The target is ADP-ribose pyrophosphatase YjhB, a NUDIX family protein from Eubacteriales.

Target sequence: MKIDDYIELYKKGGYIKEMRKHVGHAPIMTCACGVIIENDKGEILLQKRQDNGCWAIIGGGMEMGETFEETIRRETMEESGLSLGKLEVFQLYSGKDRIIEYPNGDICFGPGIVFITREYEGDIVNDPEEVMEHKFFKKNELPENLNEYDKRIILEWAERQ

Starting minibinder sequence: MTREQEREMRRLQEEVEELLVKYKGMDEEFKKAYRRFMRHGYKDAKKGKLDADAFLEELREYLEEAKEQAEEAEEEEEEER

Co-folded model of the target and the binder:
């Protein structure tokens, strides 16, 4: 198999899904990307996830062959329809806090990068299969039901200027 | 899509979107058409239905139009000085 064949295989079926056939529940290393989008009022854009009803930043898993920025531009377009301008790195997340055990016993280790930007364009268009709604929140009015995976990131953002 | 085609798509997307965000005076219907085109392209790719050659050709046309509108916006700023 050539590299392009592997990239095509994993894009359609998902790298994790294919690897689970071989390793079962054992840990799989992945990579996650997210973006903090701020408006002119200094508010953060969050999305209420369809699967658990929790508020999260826009983001998702890296596909085979993408750069970090390419991942987040794709995820933002897919989930919100927004175009992004210049991206800056907000924070890198790694270590034991990025080891996730799912209810079915699957384990993933997903270090990640979160970008930040105020440069965006467009009207938000929800993907109703994945997102219930999008909303900007003030730093002092964050919702209580933050997604566990994003909670540390969002609180760190709220503590900065 | 091949690896090379995906790399080109990602490069073109970045170039178009940086222009769209930088130049607020671009035509709103053009920007909406681009965003719909890109979002549908990703949906088709997810389903394995994307015609990569046709998609990239149209994406290149979006880039050329974005560049033309960016040049017009710069010219208007210079004339006002």
């Amino acid at each position: 198999m050539k590299i392009d064949d592997y990239i095509e295989l994993y894009k359609k079926g998902g790298y994790i899904k294919e690897m689970r056939k071989h390793v079962g529940h054992a840990p799989i290393m992945t990579c996650a990307c997210g973006v903090i989008i701020e408006n002119d009022k200094g508010e953060i854009l969050l999305q209420k996830r369809q699967d658990n009803g929790c508020w999260a930043i826009i983001g998702g898993g890296m596909e085979m062959g993408e750069t970090f920025e390419e991942t987040i531009r794709r995820e933002t377009m897919e989930e919100s329809g927004l175009s992004l301008g210049k991206l800056e790195v907000f924070q890198l997340y790694s270590g034991k806090d990025r080891i996730i055990e799912y209810p079915n016993g699957d384990i993933c280790f997903g270090p990640g990068i979160v970008f930040i930007t105020r440069e965006y364009e467009g009207d938000i268009v929800n993907d109703p299969e994945e997102v219930m709604e999008h909303k900007f929140f003030k730093k002092n009015e964050l919702p209580e039901n933050l997604n566990e995976y994003d909670k540390r990131i969002i609180l760190e953002w709220a503590e900065r200027q | 899509m091949t690896r090379e085609q995906e790399r080109e798509m990602r490069r073109l997307q970045e170039e178009v979107e940086e222009l769209l965000v930088k130049y607020k005076g671009m035509d709103e219907e053009f920007k909406k058409a681009y965003r719909r085109f890109m979002r549908h392209g990703y949906k088709d790719a997810k389903k394995g239905k994307l015609d990569a050659d046709a998609f990239l050709e149209e994406l290149r046309e979006y880039l050329e139009e974005a560049k033309e509108q960016a040049e017009e916006a710069e010219e208007e700023e210079e004339e006002e000085r």

All structures and binding effects described here are computed predictions, not measurements.

The first candidate carries Glu17Asp in binder helix 1, and predicted affinity rises. The starting design has no reliable placement on the target, whereas Asp17 rests against target Ser83 and hydrogen-bonds to it. The shorter side chain may hold its carboxylate at a better distance from the serine. This candidate becomes the running best.

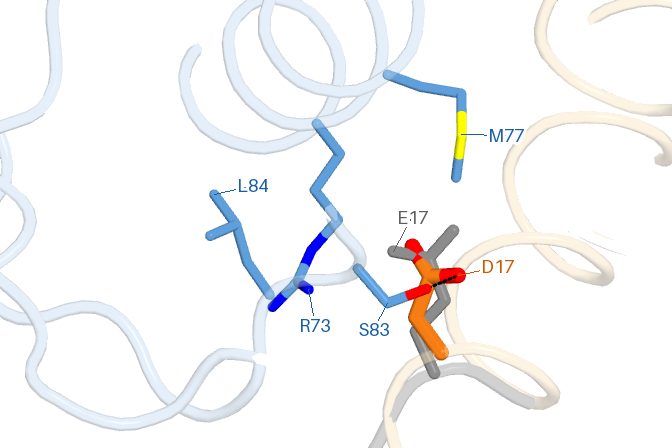
Glu17Asp is shown with the old side chain in gray, the new one in orange, and target Arg73, Met77, Ser83 and Leu84 in blue. Throughout, dashed lines are the polar contacts of just the one model drawn; only those that persist from model to model count as bonds in the text.

With Thr2Arg in the binder's opening loop and Tyr42Lys in helix 2, the modelled interaction gets much weaker. Thr2 has no consistent partner, but Tyr42 lies against target Arg74, Met77 and Glu78, and the new sequence finds no convincing binding position. Placing a charge beside methionine may be the cause, though the substitutions are not separated. Both are dropped.

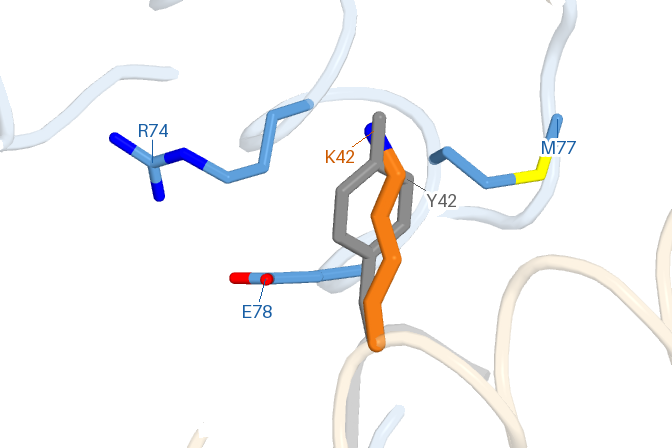
Binder Tyr42Lys appears with target Arg74, Met77 and Glu78.

Glu18Gln, in helix 1, leaves predicted affinity about the same. The glutamate only grazes target Arg73, while the glutamine sits against target Gly85, and binder Gln13 gains contact with Arg73. The negative charge seems to matter little at this stage, and the running best keeps Glu18.

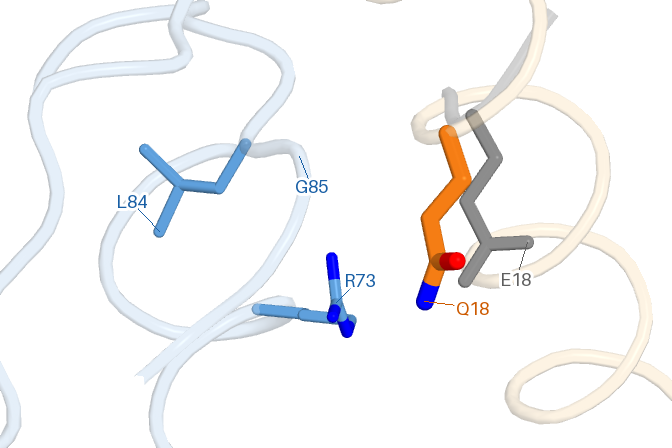
Binder Glu18Gln is drawn with target Arg73, Leu84 and Gly85.

A candidate combining Arg3Lys in helix 1 with Met38Ile in helix 2 is predicted to bind far worse. Binder Arg3 touches target Ile7 and forms a salt bridge with target Asp4, while binder Met38 meets target Met77. After the substitutions, no dependable complex emerges. Lysine's shorter reach or isoleucine's stiffer, branched shape could be responsible, and neither is kept.

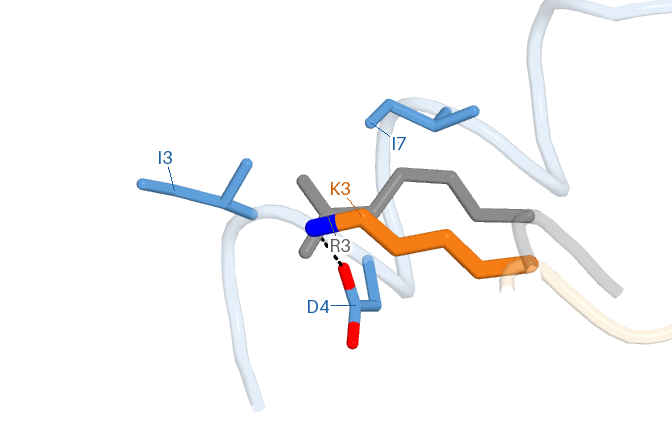
Binder Arg3Lys is shown with target Ile3, Asp4 and Ile7.

Arg3Tyr on its own is expected to help. It gives up the salt bridge to target Asp4 but keeps contact with Ile7, reaches Gly65 and Glu8, and makes a backbone hydrogen bond to Glu8. Aromatic packing appears to suit this patch better than the charge pair does. Tyr3 joins the running best.

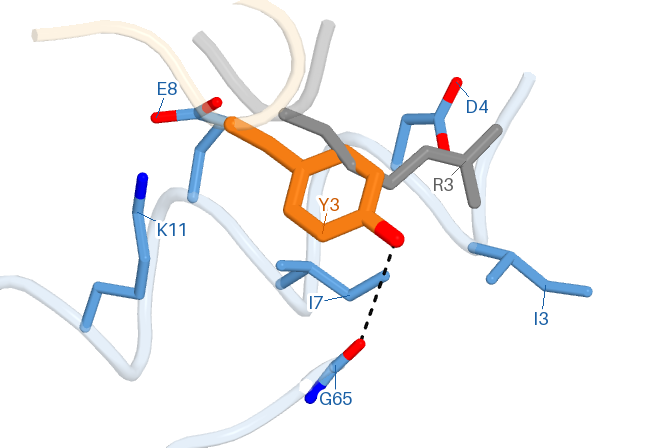
Binder Arg3Tyr appears with target Asp4, Ile7, Glu8 and Gly65.

Arg7His, a turn further along helix 1, makes essentially no difference to predicted binding. Either side chain only brushes target Glu70, and a new salt bridge from binder Lys43 to target Asp127 brings no evident gain. Arg7 stays.

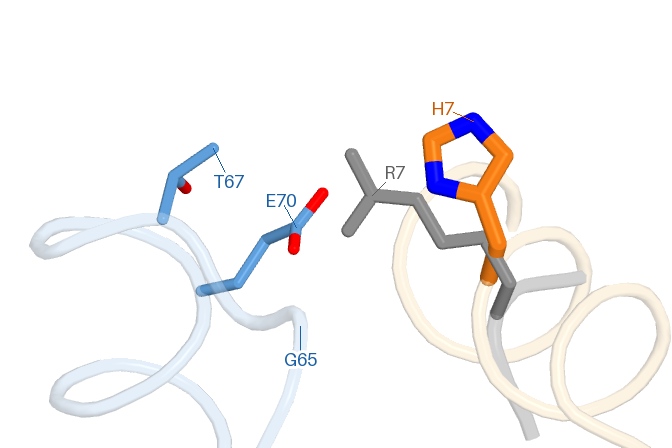
Binder Arg7His is drawn with target Gly65, Thr67 and Glu70.

When Leu20Ile in helix 1 accompanies Arg39Tyr in helix 2, the modelled interface improves greatly. Ile20 settles against target Ser83, which leucine only skims. Tyr39 keeps arginine's contacts with target Met77 and Val125 but loses Gly81. Elsewhere, binder Arg35 reaches target Glu121, and binder Lys43 pairs with target Asp127. Closer packing may explain the gain, but neither substitution can take the credit alone. Both are carried forward.

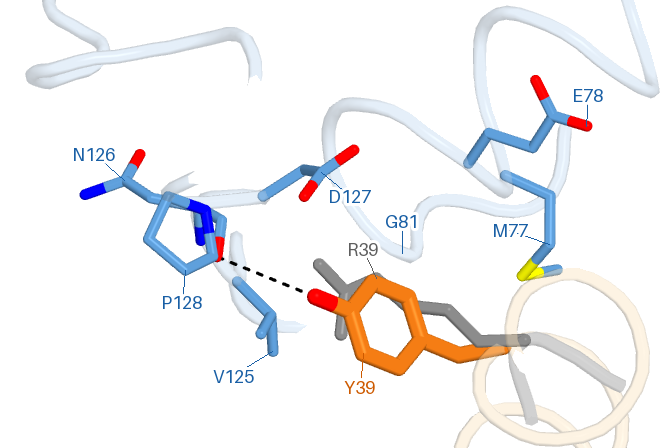
Binder Arg39Tyr is shown with target Met77, Gly81 and Val125.

Predicted affinity falls with Tyr39Arg plus Glu68Arg, the latter in helix 3. The restored arginine regains target Gly81, and binder position 68 has no lasting contact either way. However, binder Val21 and Arg35 both leave target Glu121, with Arg35 moving to target Met77. That lost packing may be the cost, although its cause is not isolated. The running best is unchanged.

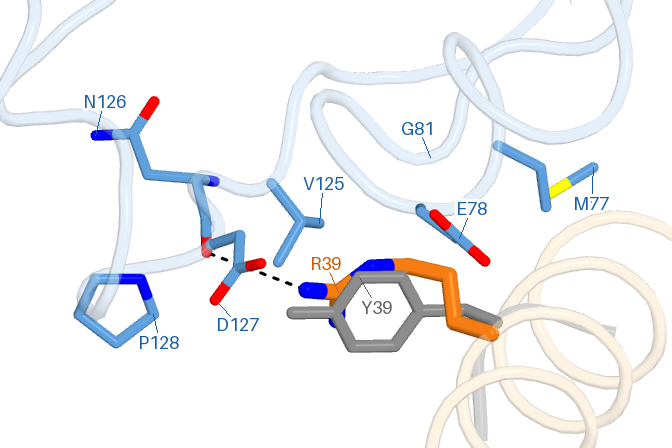
Binder Tyr39Arg appears with target Met77, Gly81 and Val125.

Arg10Tyr in helix 1, together with Tyr39Met, is expected to hurt. Tyr10 still lies against target Glu66 and Glu70, but trades a salt bridge to Glu70 for a hydrogen bond to Glu66. Met39 covers target Met77, Gly81 and Val125. Despite some new contacts elsewhere, binder Ile20 loses target Ser83 and binder Val21 loses target Glu121, suggesting that this end of helix 1 sits less snugly. Both substitutions are set aside.

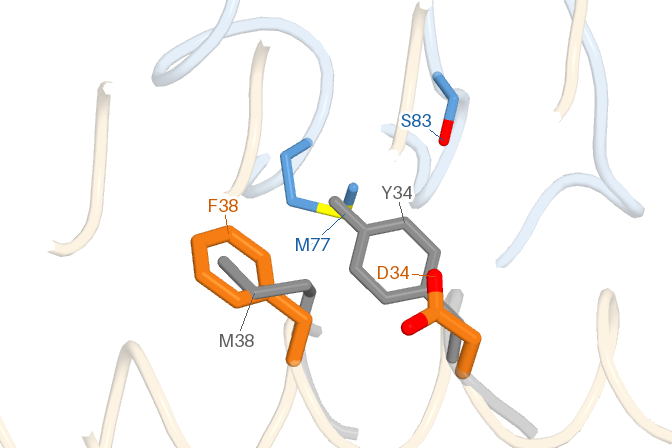
Binder Met38Phe and Tyr34Asp are drawn with target Met77 and Ser83.

Tyr34Asp and Met38Phe, both in helix 2, are tried on the same running best just before that pair, and the modelled interface deteriorates sharply. Tyr34 only grazes target Ser83, while Met38 rests on target Met77; the substituted binder cannot be placed reliably. Both candidates that replace Met38 fare this way, hinting that its flexible side chain matters, but aspartate could also destabilize the helix. Neither substitution is retained.

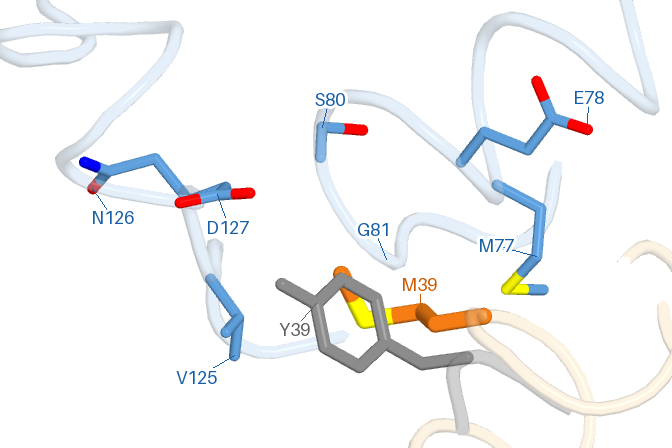
Binder Tyr39Met is shown with target Met77, Gly81 and Val125.

With Lys24Pro, in the loop after helix 1, the modelled interaction gets weaker. Lysine has no regular partner, and proline makes only a glancing contact with target Glu121. Farther away, salt bridges rearrange and binder Tyr3 loses target Gly65. The local contacts do not explain the result, though proline may constrain the backbone unfavorably. Lys24 remains.

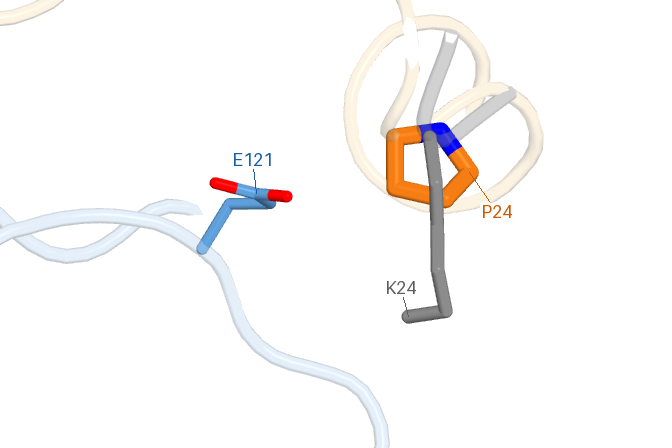
Binder Lys24Pro appears with target Glu121.

The candidate with Arg10Leu in helix 1 and Lys31Ser and Tyr42Leu in helix 2 is predicted to bind better. Leu10 loses the salt bridge to target Glu70 but still touches Glu66 and Glu70 and adds Arg74. Binder Arg7 takes over that bridge and hydrogen-bonds to the backbone of target Gly65. Ser31 gives up a salt bridge to target Glu121, while Leu42 preserves the tyrosine's contacts. Leucine plausibly fits against the nonpolar stems of charged side chains, though the individual contributions are unknown. All three enter the running best.

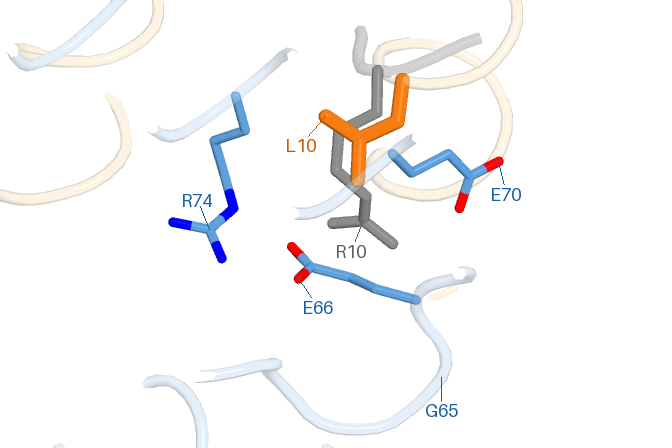
Binder Arg10Leu is drawn with target Gly65, Glu66, Glu70 and Arg74.

After Glu14Leu in helix 1, predicted affinity falls. Leucine still touches target Arg73 but cannot keep the glutamate's salt bridge to it, and binder Glu18 also stops packing there. The bridge apparently outweighs any repulsion from nearby target Glu69 and Glu70, so Glu14 is kept.

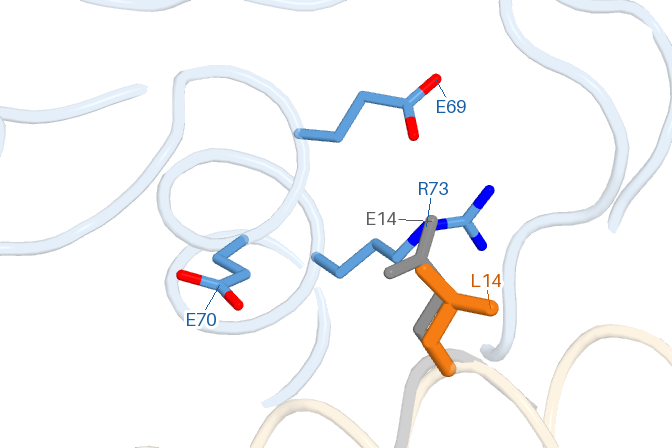
Binder Glu14Leu is shown with target Glu69, Glu70 and Arg73.

Glu18Leu is paired with Tyr39Arg, and the modelled interaction gets stronger. Leu18 loses a salt bridge to target Arg73, but lies against Arg73 and Gly85 and removes a negative charge near target Glu69. Arg39 retains target Met77 and Val125 and adds hydrogen bonds to the backbone of Glu78 and Asn126. Tyr39Arg also features in an earlier setback, so the gain may come from Leu18 or from arginine's changed surroundings. Both are adopted.

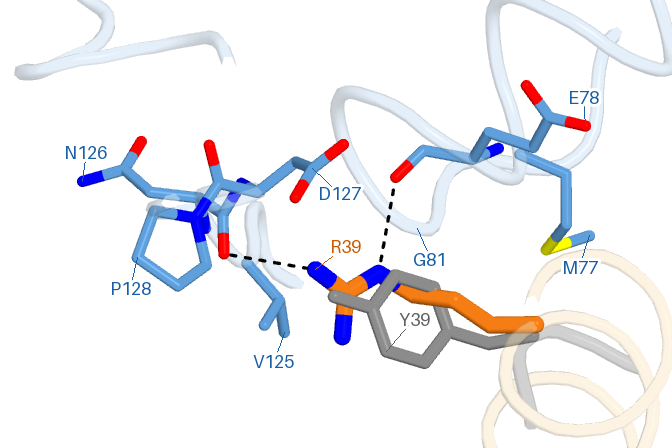
Binder Tyr39Arg appears with target Met77, Glu78, Val125 and Asn126.

With Arg39Gln, predicted affinity holds roughly steady. Glutamine nestles against target Met77, Glu78 and Val125 and hydrogen-bonds to their backbone, suggesting that a positive charge is dispensable here. The running best retains Arg39.

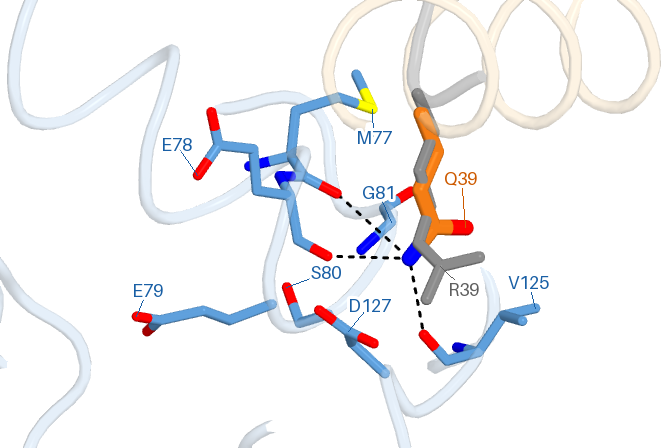
Binder Arg39Gln is drawn with target Met77, Glu78 and Val125.

Asp17Gly is expected to hurt. The hydrogen bond to target Ser83 disappears, leaving only faint contact with Ser83 and Leu84, and binder Met1, Tyr3 and Leu10 also lose contacts. Glycine probably both removes an anchor and loosens the helix. Asp17 stays.

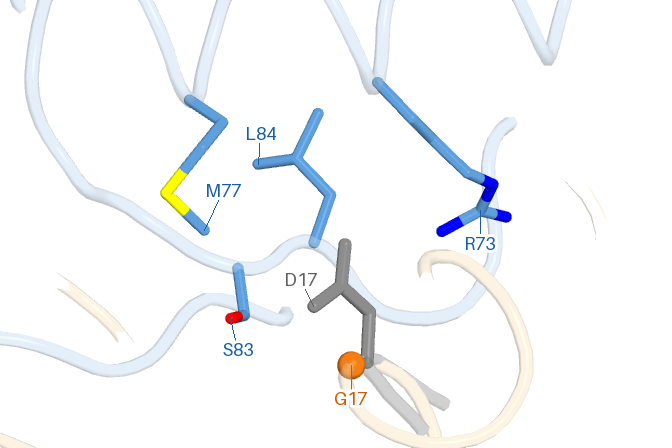
Binder Asp17Gly is shown with target Arg73, Met77, Ser83 and Leu84.

A candidate carrying Arg7Lys and Asp17Lys is predicted to bind far worse. Arg7 engages target Gly65 and Glu70, and Asp17 holds target Ser83, but with the lysines no credible binding arrangement is found. A long, positive side chain at position 17 may fit poorly near target Ser83 and Arg73, although losing Arg7 could also contribute. Both substitutions are discarded.

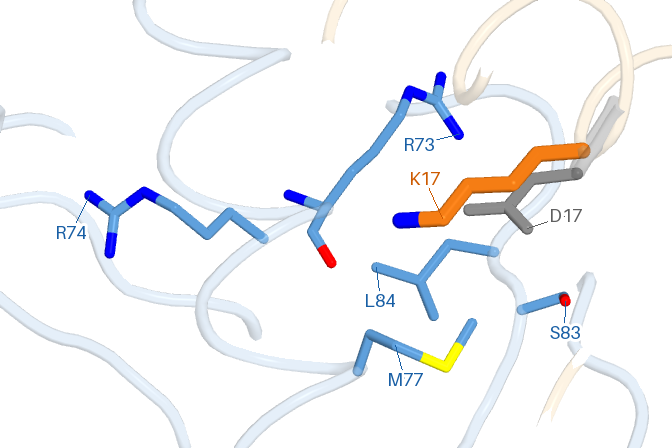
Binder Asp17Lys is overlaid on the earlier design's pose, with target Arg73, Arg74, Met77, Ser83 and Leu84.

The best design overall is the candidate that adds Glu18Leu and restores Arg39. It differs from the start by Arg3Tyr, Arg10Leu, Glu17Asp, Glu18Leu, Leu20Ile, Lys31Ser and Tyr42Leu, and is predicted to bind far better, with a confidently modelled interface.

Final sequence: MTYEQEREMLRLQEEVDLLIVKYKGMDEEFSKAYRRFMRHGLKDAKKGKLDADAFLEELREYLEEAKEQAEEAEEEEEEER

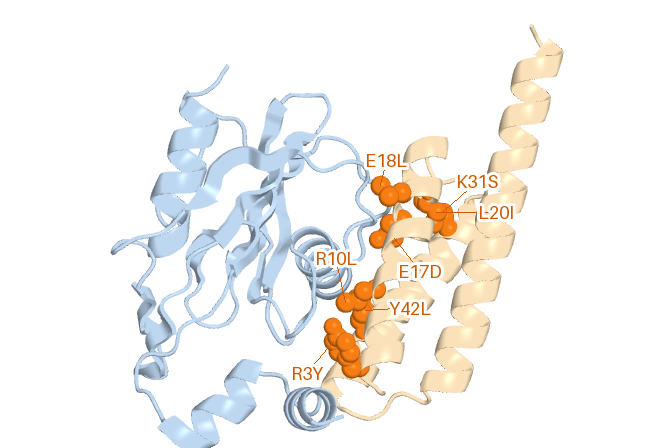
The whole complex shows the target in pale blue and the binder in pale orange, with side chains that differ from the start as orange spheres.

The predictions favor a binder that engages this target through two helices. On helix 1, single substitutions support a short hydrogen-bonding aspartate at 17 for target Ser83, a glutamate at 14 for target Arg73, and a tyrosine at 3 for target Ile7 and Gly65. Combined substitutions give less direct support to leucine at 10 and 18 and isoleucine at 20. Binder Arg7 pairs with target Glu70, and binder Val21 sits between target Ser83 to Gly85 and Glu119 to Glu121.

On helix 2, the models favor nonpolar Met38 and Leu42 around target Met77. Position 39 accepts arginine or glutamine, both of which pack there and bond to the target backbone. Binder Lys43, Lys46 and Lys47 meet target Asp127, Glu130 and Glu129, respectively, though none of these lysines is varied. The predictions argue against glycine or glutamate at binder position 17, leucine at 14 and proline at 24. With less certainty, since each comes with another substitution, they also disfavor lysine at 17 or 42, aspartate at 34, and isoleucine or phenylalanine at 38.